Engineer: The target is a longin domain-containing protein from a teleost fish. Its site spans helices, a short stretch of strand, and loops that include both ends of the chain.

Target sequence: MSLILFALVVRVRDGLPLSASTDFQHNPELQERKQQLRTISKALSLFPDRGVVKGHDLNIYFLSSEGVSYMSVCDARLPAAMAFCFLEDLRWEFTAHMDNAKVALAARPYPFLEFGM

Starting antibody Fv: VH: QVQLVQSGAEVKKPGSSVKVSCKASGYTFTDYRINWVRQAPGQGLEWMGWIRPRYDITYYNPKFKGRVTITADKSTSTAYMELSSLRSEDTAVYYCARSDRYGILEYWGQGTTVTVSS VL: DIVMTQSPDSLAVSLGERATINCRSSQSLSRGGVKVNLEWYQQKPGQPPKLLIYKVSNRASGVPDRFSGSGSGTDFTLTISSLQAEDVAVYYCFHGVFLPGTFGGGTKVEIK

Predicted structure:
Amino acid sequence: MSLILFALVVRVRDGLPLSASTDFQHNPELQERKQQLRTISKALSLFPDRGVVKGHDLNIYFLSSEGVSYMSVCDARLPAAMAFCFLEDLRWEFTAHMDNAKVALAARPYPFLEFGM
Amino acid sequence: QVQLVQSGAEVKKPGSSVKVSCKASGYTFTDYRINWVRQAPGQGLEWMGWIRPRYDITYYNPKFKGRVTITADKSTSTAYMELSSLRSEDTAVYYCARSDRYGILEYWGQGTTVTVSS
Amino acid sequence: DIVMTQSPDSLAVSLGERATINCRSSQSLSRGGVKVNLEWYQQKPGQPPKLLIYKVSNRASGVPDRFSGSGSGTDFTLTISSLQAEDVAVYYCFHGVFLPGTFGGGTKVEIK
């Protein structure tokens, strides 16, 4: 059973969502953390390039690089190193599939479809 | 050198479950996904889902309506597919296949025949 | 779901002649600026499928030059420039980047 519960890819400058996972499993606290994740995603220019927002049972991890931020909600039992490993893998997968110029010019939410996160 | 070896043929009754194994060798198991694909007699290929063993993340084709469960044992480099509530139309050859981050199914197991009959 | 429609369902071609197989997706596979990932698989009787072409036009290792792939957006083509006896098989297109991954219905190629 996965300890990684949700993932979101956003454009840093305005928080435009670029891609999202389906929920990997249902969790009672998950909706609150997803709302908090979206709030953080709209203010990413105020944050360092990576970080953790700890909750009671669920943590938010984010990794920003080259105008894109890779964000997840994870069970607190997941080691932080594994959470950042996942975000690095997500970055590698996203950049392999996406055209950087088109990411910068996107005008509508979710232009890059849910790919196999 | 990459090799996916599947468990042997199964004969099952309607309403039961089947669990097929796929043992991987020749690569780092946690670096790739394992997909499951089936093929009914005389029919085309049908994608069932995958697992990312490193993170224990799965995705299932909604067409199976929660009847499929895919798992992995990292210590034995083995993936499993379990199909429950079997029907006669589940009679098929079941393949495991390794994919990379692009979804390319480069290496396939030999297939496991599952026959569902009363 | 992205539906993959292959045509024709079956094809009989004389040895040494050209075989052309079409695959159409119900949605663009380059949608949202995604680099296109479409594969072709060859399956001979009693064998698992074999990767033939990846990322639209790249031949997998050991695949002869007579196999080529092309296309973009929603329309993709597999071409066998000079059909050989060993090319008798069923050919499937597939995409696996968008979820769920889906195969085309297959095209059976036979010698006329």

Analyst: Every structure here is computed, and every binding outcome is inferred from those models rather than measured. Numbering runs sequentially along each chain, and antibody residues are marked heavy or light.

Engineer: Heavy Arg52, in CDR-H2, hydrogen-bonds to the backbone of target Met117. Is the R52I variant a stronger or weaker binder than the parent, our best design so far?

Analyst: Much weaker, by prediction. No reliable pose emerges, perhaps because isoleucine lacks arginine's reach and hydrogen-bond donors.

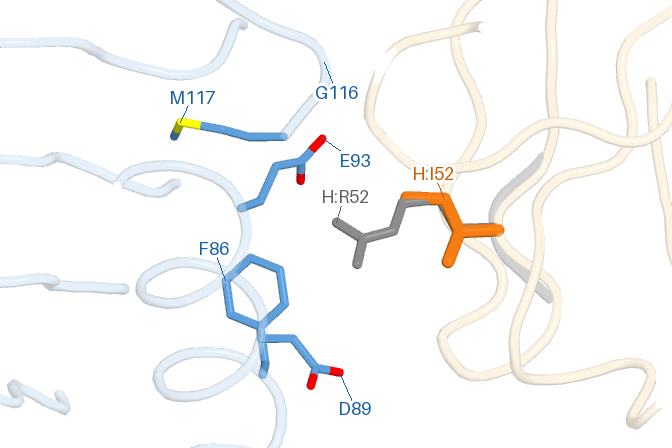
Heavy R52I overlaid on the parent's pose near target Glu93 and Met117, with the old side chain gray, the new orange and the target blue. These views use one predicted model apiece and draw its polar contacts as dashes; only those that persist from model to model count as bonds in the text.

Engineer: Light Phe98, in CDR-L3, grazes target Glu114. Is F98W something I'd regret ordering?

Analyst: Not really; predicted binding is about unchanged, and the parent stays. Tryptophan brushes target Phe112 through Phe115, apparently too lightly to add anything.

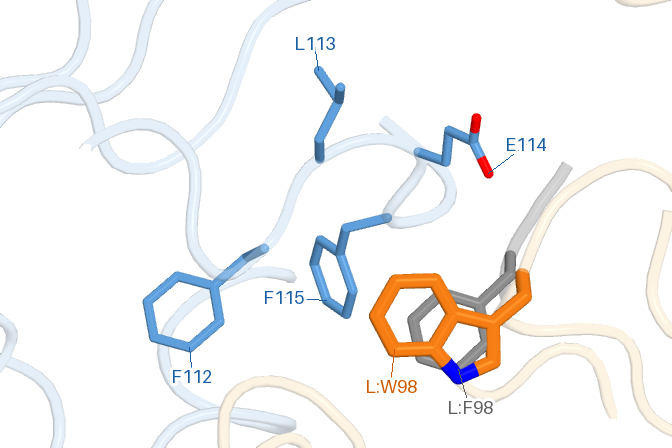
Light F98W beside target Phe112 through Phe115.

Engineer: Heavy Tyr55, in CDR-H2, rests against target Ile4, Met82, Cys85, Phe86 and Asp89. It hydrogen-bonds to Asp89 and the Phe86 backbone, while its own backbone bonds to target Ser2. How does Y55F affect the bound state?

Analyst: The modelled bound state is strongly destabilised, with no dependable pose. Only the hydroxyl is removed, which suggests its hydrogen bonds anchor the ring.

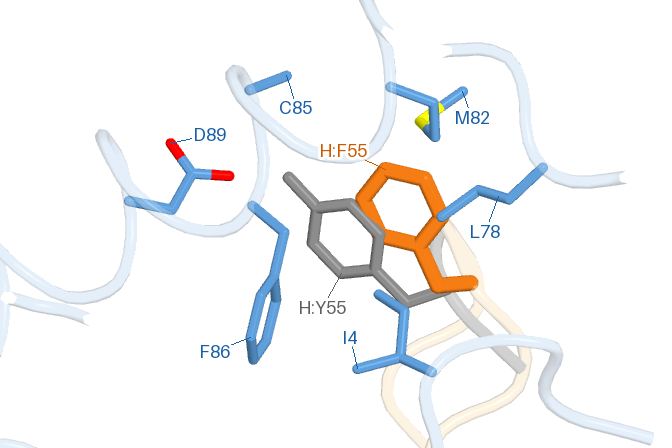
Heavy Y55F overlaid on the parent's pose near target Phe86 and Asp89.

Engineer: Light Arg31, in CDR-L1, has no consistent target contact. Would R31I help or hurt?

Analyst: Hurt badly, the prediction says. The antibody's placement becomes uncertain, which the contacts don't explain.

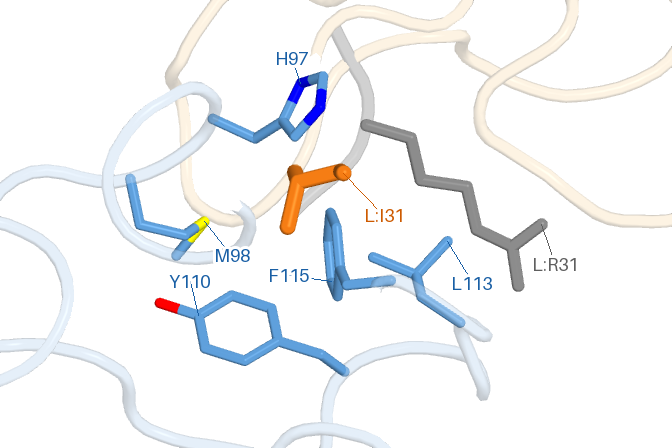
Light R31I near target Leu113 and Phe115.

Engineer: Back to heavy Arg52 and its bond to target Met117. What does R52A do to binding strength?

Analyst: Predicted strength falls sharply, without a settled pose. Like isoleucine, alanine cannot supply that side-chain hydrogen bond, a plausible shared cause.

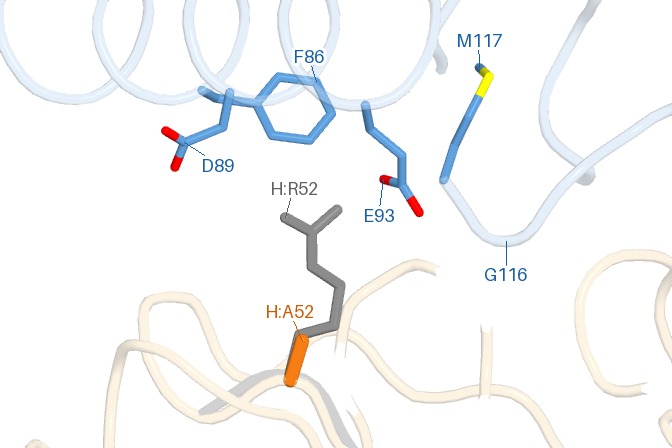
Heavy R52A overlaid on the parent's pose near target Glu93 and Met117.

Engineer: Does light F98L, replacing the ring that skims target Glu114, reduce binding?

Analyst: Yes, greatly in the model, and no clear pose remains. Since tryptophan is tolerated, an aromatic ring may support the loop; the faint contact alone explains little.

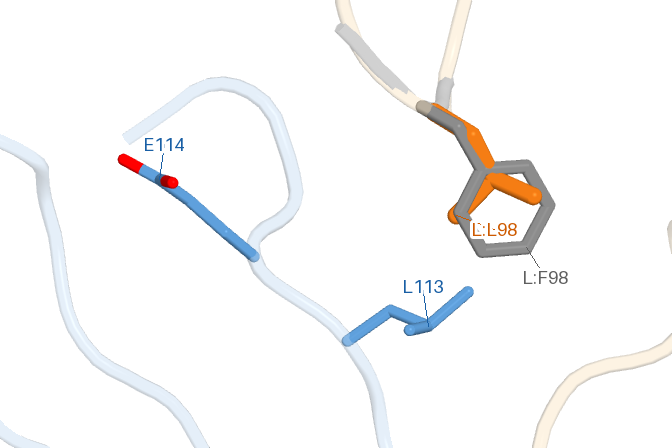
Light F98L overlaid on the parent's pose near target Leu113 and Glu114.

Engineer: Heavy Arg101, in CDR-H3, lies against target Trp92, Glu93 and Ala96. It hydrogen-bonds to the Trp92 backbone and, through its own backbone, to target His97. Is R101D stronger or weaker?

Analyst: Predicted to be far weaker, with no trustworthy pose. Aspartate is probably too short to cover this helix, and target Glu93 may repel it.

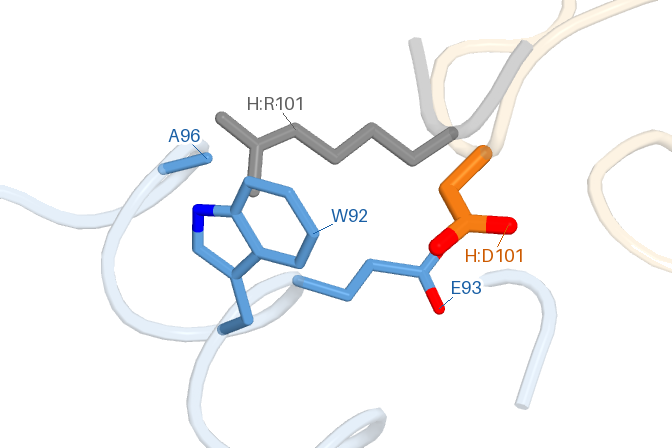
Heavy R101D overlaid on the parent's pose near target Trp92, Glu93 and Ala96.

Engineer: Heavy Arg54, in CDR-H2, forms a salt bridge with target Asp89. Would I regret ordering R54H?

Analyst: Probably; computed binding gets much worse, and the pose is unresolved. Histidine, shorter and mostly neutral, is unlikely to keep the bridge.

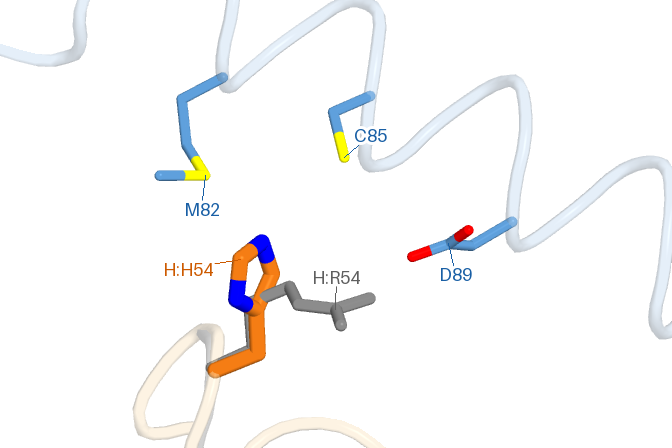
Heavy R54H overlaid on the parent's pose near target Asp89.

Engineer: Heavy Y55V replaces the ring lying against target Met82 and Phe86. What happens to the bound state?

Analyst: It is predicted to be severely destabilised, with no convincing pose. Valine is hydrophobic, but presumably cannot span the patch, and it has no hydroxyl.

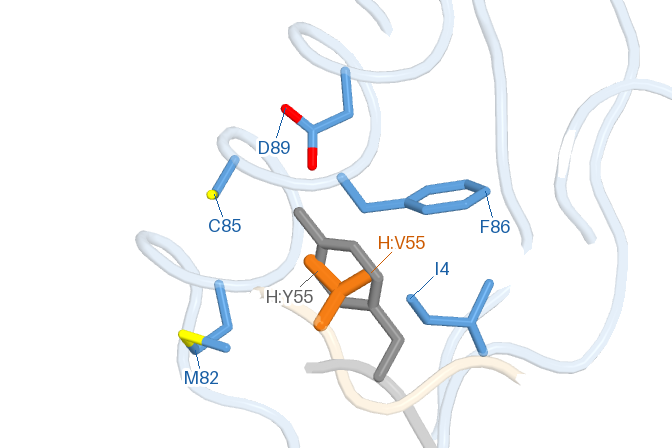
Heavy Y55V among target Ile4, Met82 and Phe86.

Engineer: Light Leu99, in CDR-L3, sits against target Gly116. Would L99I help or hurt?

Analyst: Hurt considerably, according to the model, which finds no firm pose. Branching nearer the backbone might disturb the loop, though the contact hardly explains so large an effect.

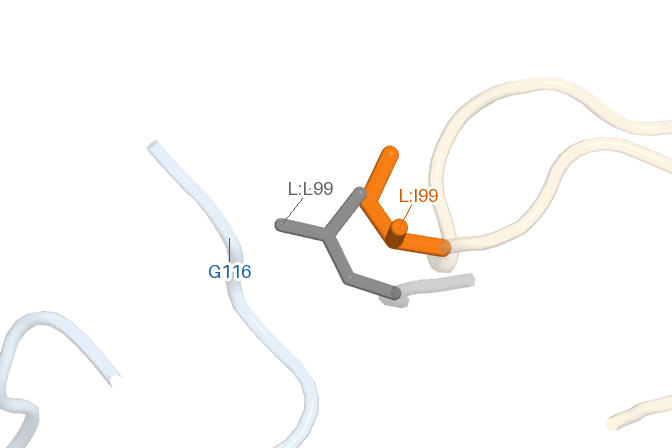
Light L99I beside target Gly116.

Engineer: Heavy Asp56, in CDR-H2, touches target Met1 and hydrogen-bonds to its backbone. How does D56Y change binding strength?

Analyst: Predicted strength decreases. Tyrosine merely grazes target Ser2, and the Met1 contacts disappear. A small carboxylate probably suits the chain's amino end better.

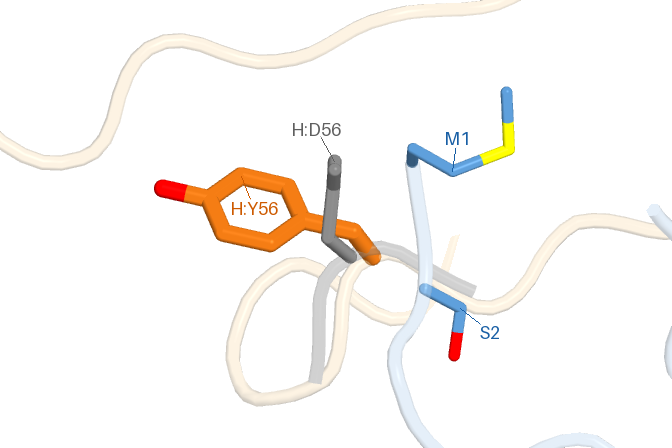
Heavy D56Y beside target Met1 and Ser2.

Engineer: Heavy Y55G removes the side chain bonded to target Phe86 and Asp89. Does it reduce binding?

Analyst: Yes, the predicted loss is large, with no reliable placement. Glycine gives up the packing and the hydroxyl, and may loosen the loop too.

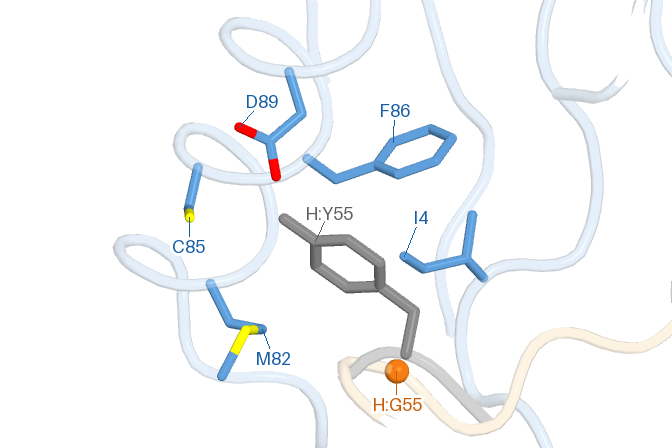
Heavy Y55G overlaid on the parent's pose near target Phe86 and Asp89.

Engineer: Heavy Y55R puts a positive charge where tyrosine meets target Asp89. Stronger or weaker?

Analyst: Far weaker in the prediction, with the pose in doubt. A complementary charge seemingly cannot replace the ring's fit against a largely hydrophobic patch.

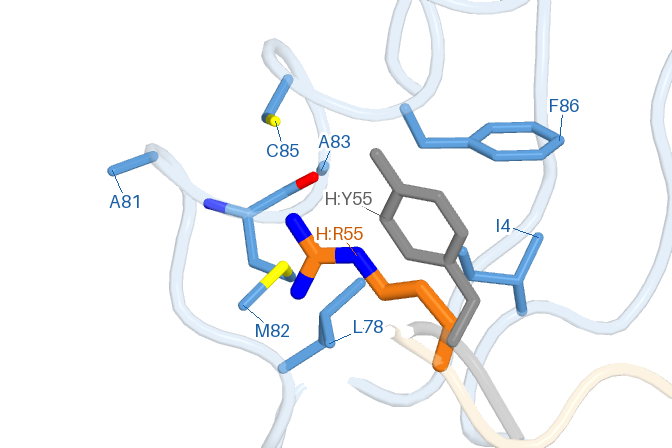
Heavy Y55R overlaid on the parent's pose near target Met82, Cys85 and Phe86.

Engineer: This step returns to light Arg31, which lacks a steady partner. Would I regret R31N?

Analyst: Probably; modelled binding gets worse. Asparagine brushes target Pro111, and heavy Arg52 gains packing against target Met117, but light Leu99 loses its hold on target Gly116. The cost may therefore be indirect.

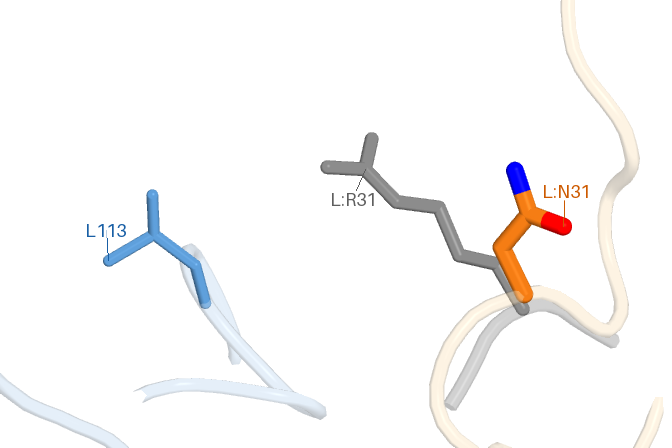
Light R31N near target Leu113.

Engineer: Heavy Arg33, in CDR-H1, makes a salt bridge with target Glu93. How would you characterise the effect of R33K on the bound state?

Analyst: The predicted bound state is stabilised, and this variant becomes the parent. Lysine keeps the bridge, light Val34 now packs against target Phe112, and light Leu99 gains a backbone-to-backbone hydrogen bond with target Glu114. The smaller charged group may let the light chain settle more closely.

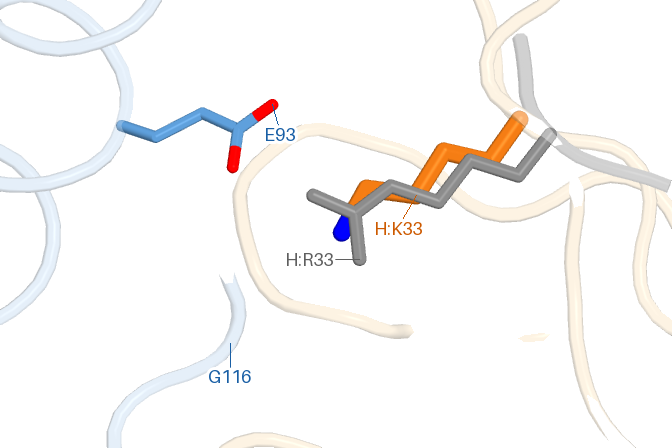
Heavy R33K beside target Glu93 and Gly116.

Engineer: In this parent, heavy Tyr55 keeps its contacts and also bonds to the backbone of target Cys85. Would Y55M help or hurt?

Analyst: Hurt greatly, as modelled. Methionine still meets target Met82, Cys85 and Phe86, but the hydrogen bonds vanish and the pose shifts. Heavy Trp50 and Ile57 lose their packing against target Met117 and Ile4 respectively, and heavy Asp56 loses its bond to target Met1. Hydrophobic contact alone appears insufficient.

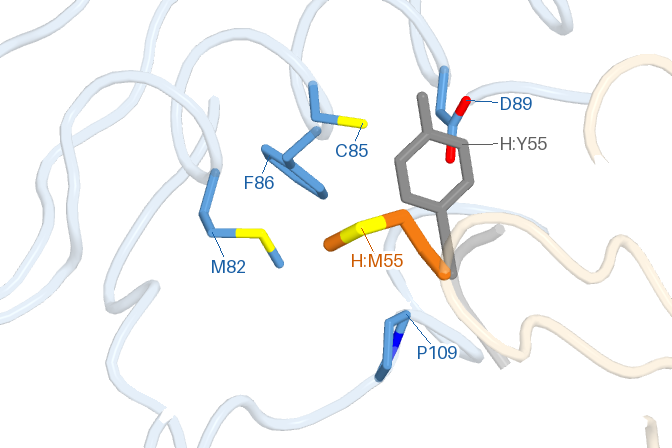
Heavy Y55M near target Met82, Cys85 and Phe86, with the parent overlaid on the new pose.

Engineer: Heavy Ile57, in CDR-H2, nestles against target Ile4 and Phe86. Does I57R reduce binding?

Analyst: No, predicted binding increases, and the mutation is kept. Arginine preserves that packing, hydrogen-bonds to the backbones of target Ile4 and Met117, and forms a salt bridge with target Asp23. Heavy Arg52 gains a bond to the target Gly116 backbone.

In exchange, light Val97 loses its backbone bond to target Gly116, and target Glu114 loses the parent's salt bridge with light Arg31 and packing with light Phe98. The trade likely pays because arginine's hydrocarbon stem stands in for isoleucine while its tip reaches polar partners.

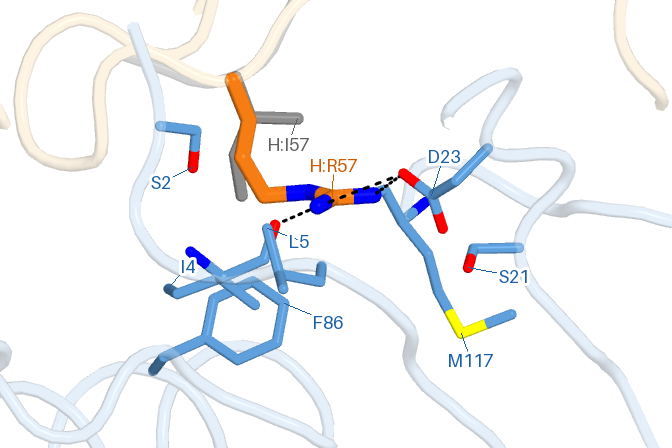
Heavy I57R among target Ile4, Asp23, Phe86 and Met117.

Engineer: Which design comes out best overall?

Analyst: The one carrying heavy R33K and I57R. It is predicted to bind better than the start, with a confidently modelled interface.

Final sequence: VH: QVQLVQSGAEVKKPGSSVKVSCKASGYTFTDYKINWVRQAPGQGLEWMGWIRPRYDRTYYNPKFKGRVTITADKSTSTAYMELSSLRSEDTAVYYCARSDRYGILEYWGQGTTVTVSS VL: DIVMTQSPDSLAVSLGERATINCRSSQSLSRGGVKVNLEWYQQKPGQPPKLLIYKVSNRASGVPDRFSGSGSGTDFTLTISSLQAEDVAVYYCFHGVFLPGTFGGGTKVEIK

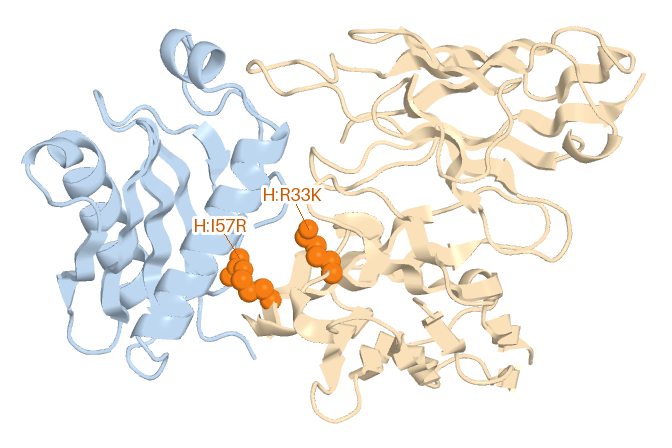
The final complex, with the target pale blue, the antibody pale orange, and heavy R33K and I57R as orange spheres.

Engineer: What does this target want from a binder?

Analyst: The predictions favor heavy Tyr55 as an anchor, with its ring against target Ile4, Met82, Cys85 and Phe86 and its hydroxyl hydrogen-bonded. Around it they favor long, positive side chains facing the target's acids: heavy Lys33 and Arg52 at Glu93, heavy Arg54 at Asp89, and heavy Arg57 at Asp23. Heavy Arg101 covers the helix at target Trp92, and the small heavy Asp56 suits target Met1.

The light chain adds packing and backbone bonds around target His97, Phe112 and Glu114, and fares best with light Arg31, light Leu99 and an aromatic residue at light position 98. The models argue against replacing heavy Tyr55, removing the positive charges at heavy positions 52, 54 and 101, or putting a bulky ring at heavy position 56. They also warn against assuming a mutation is safe because it looks conservative or the residue makes little contact.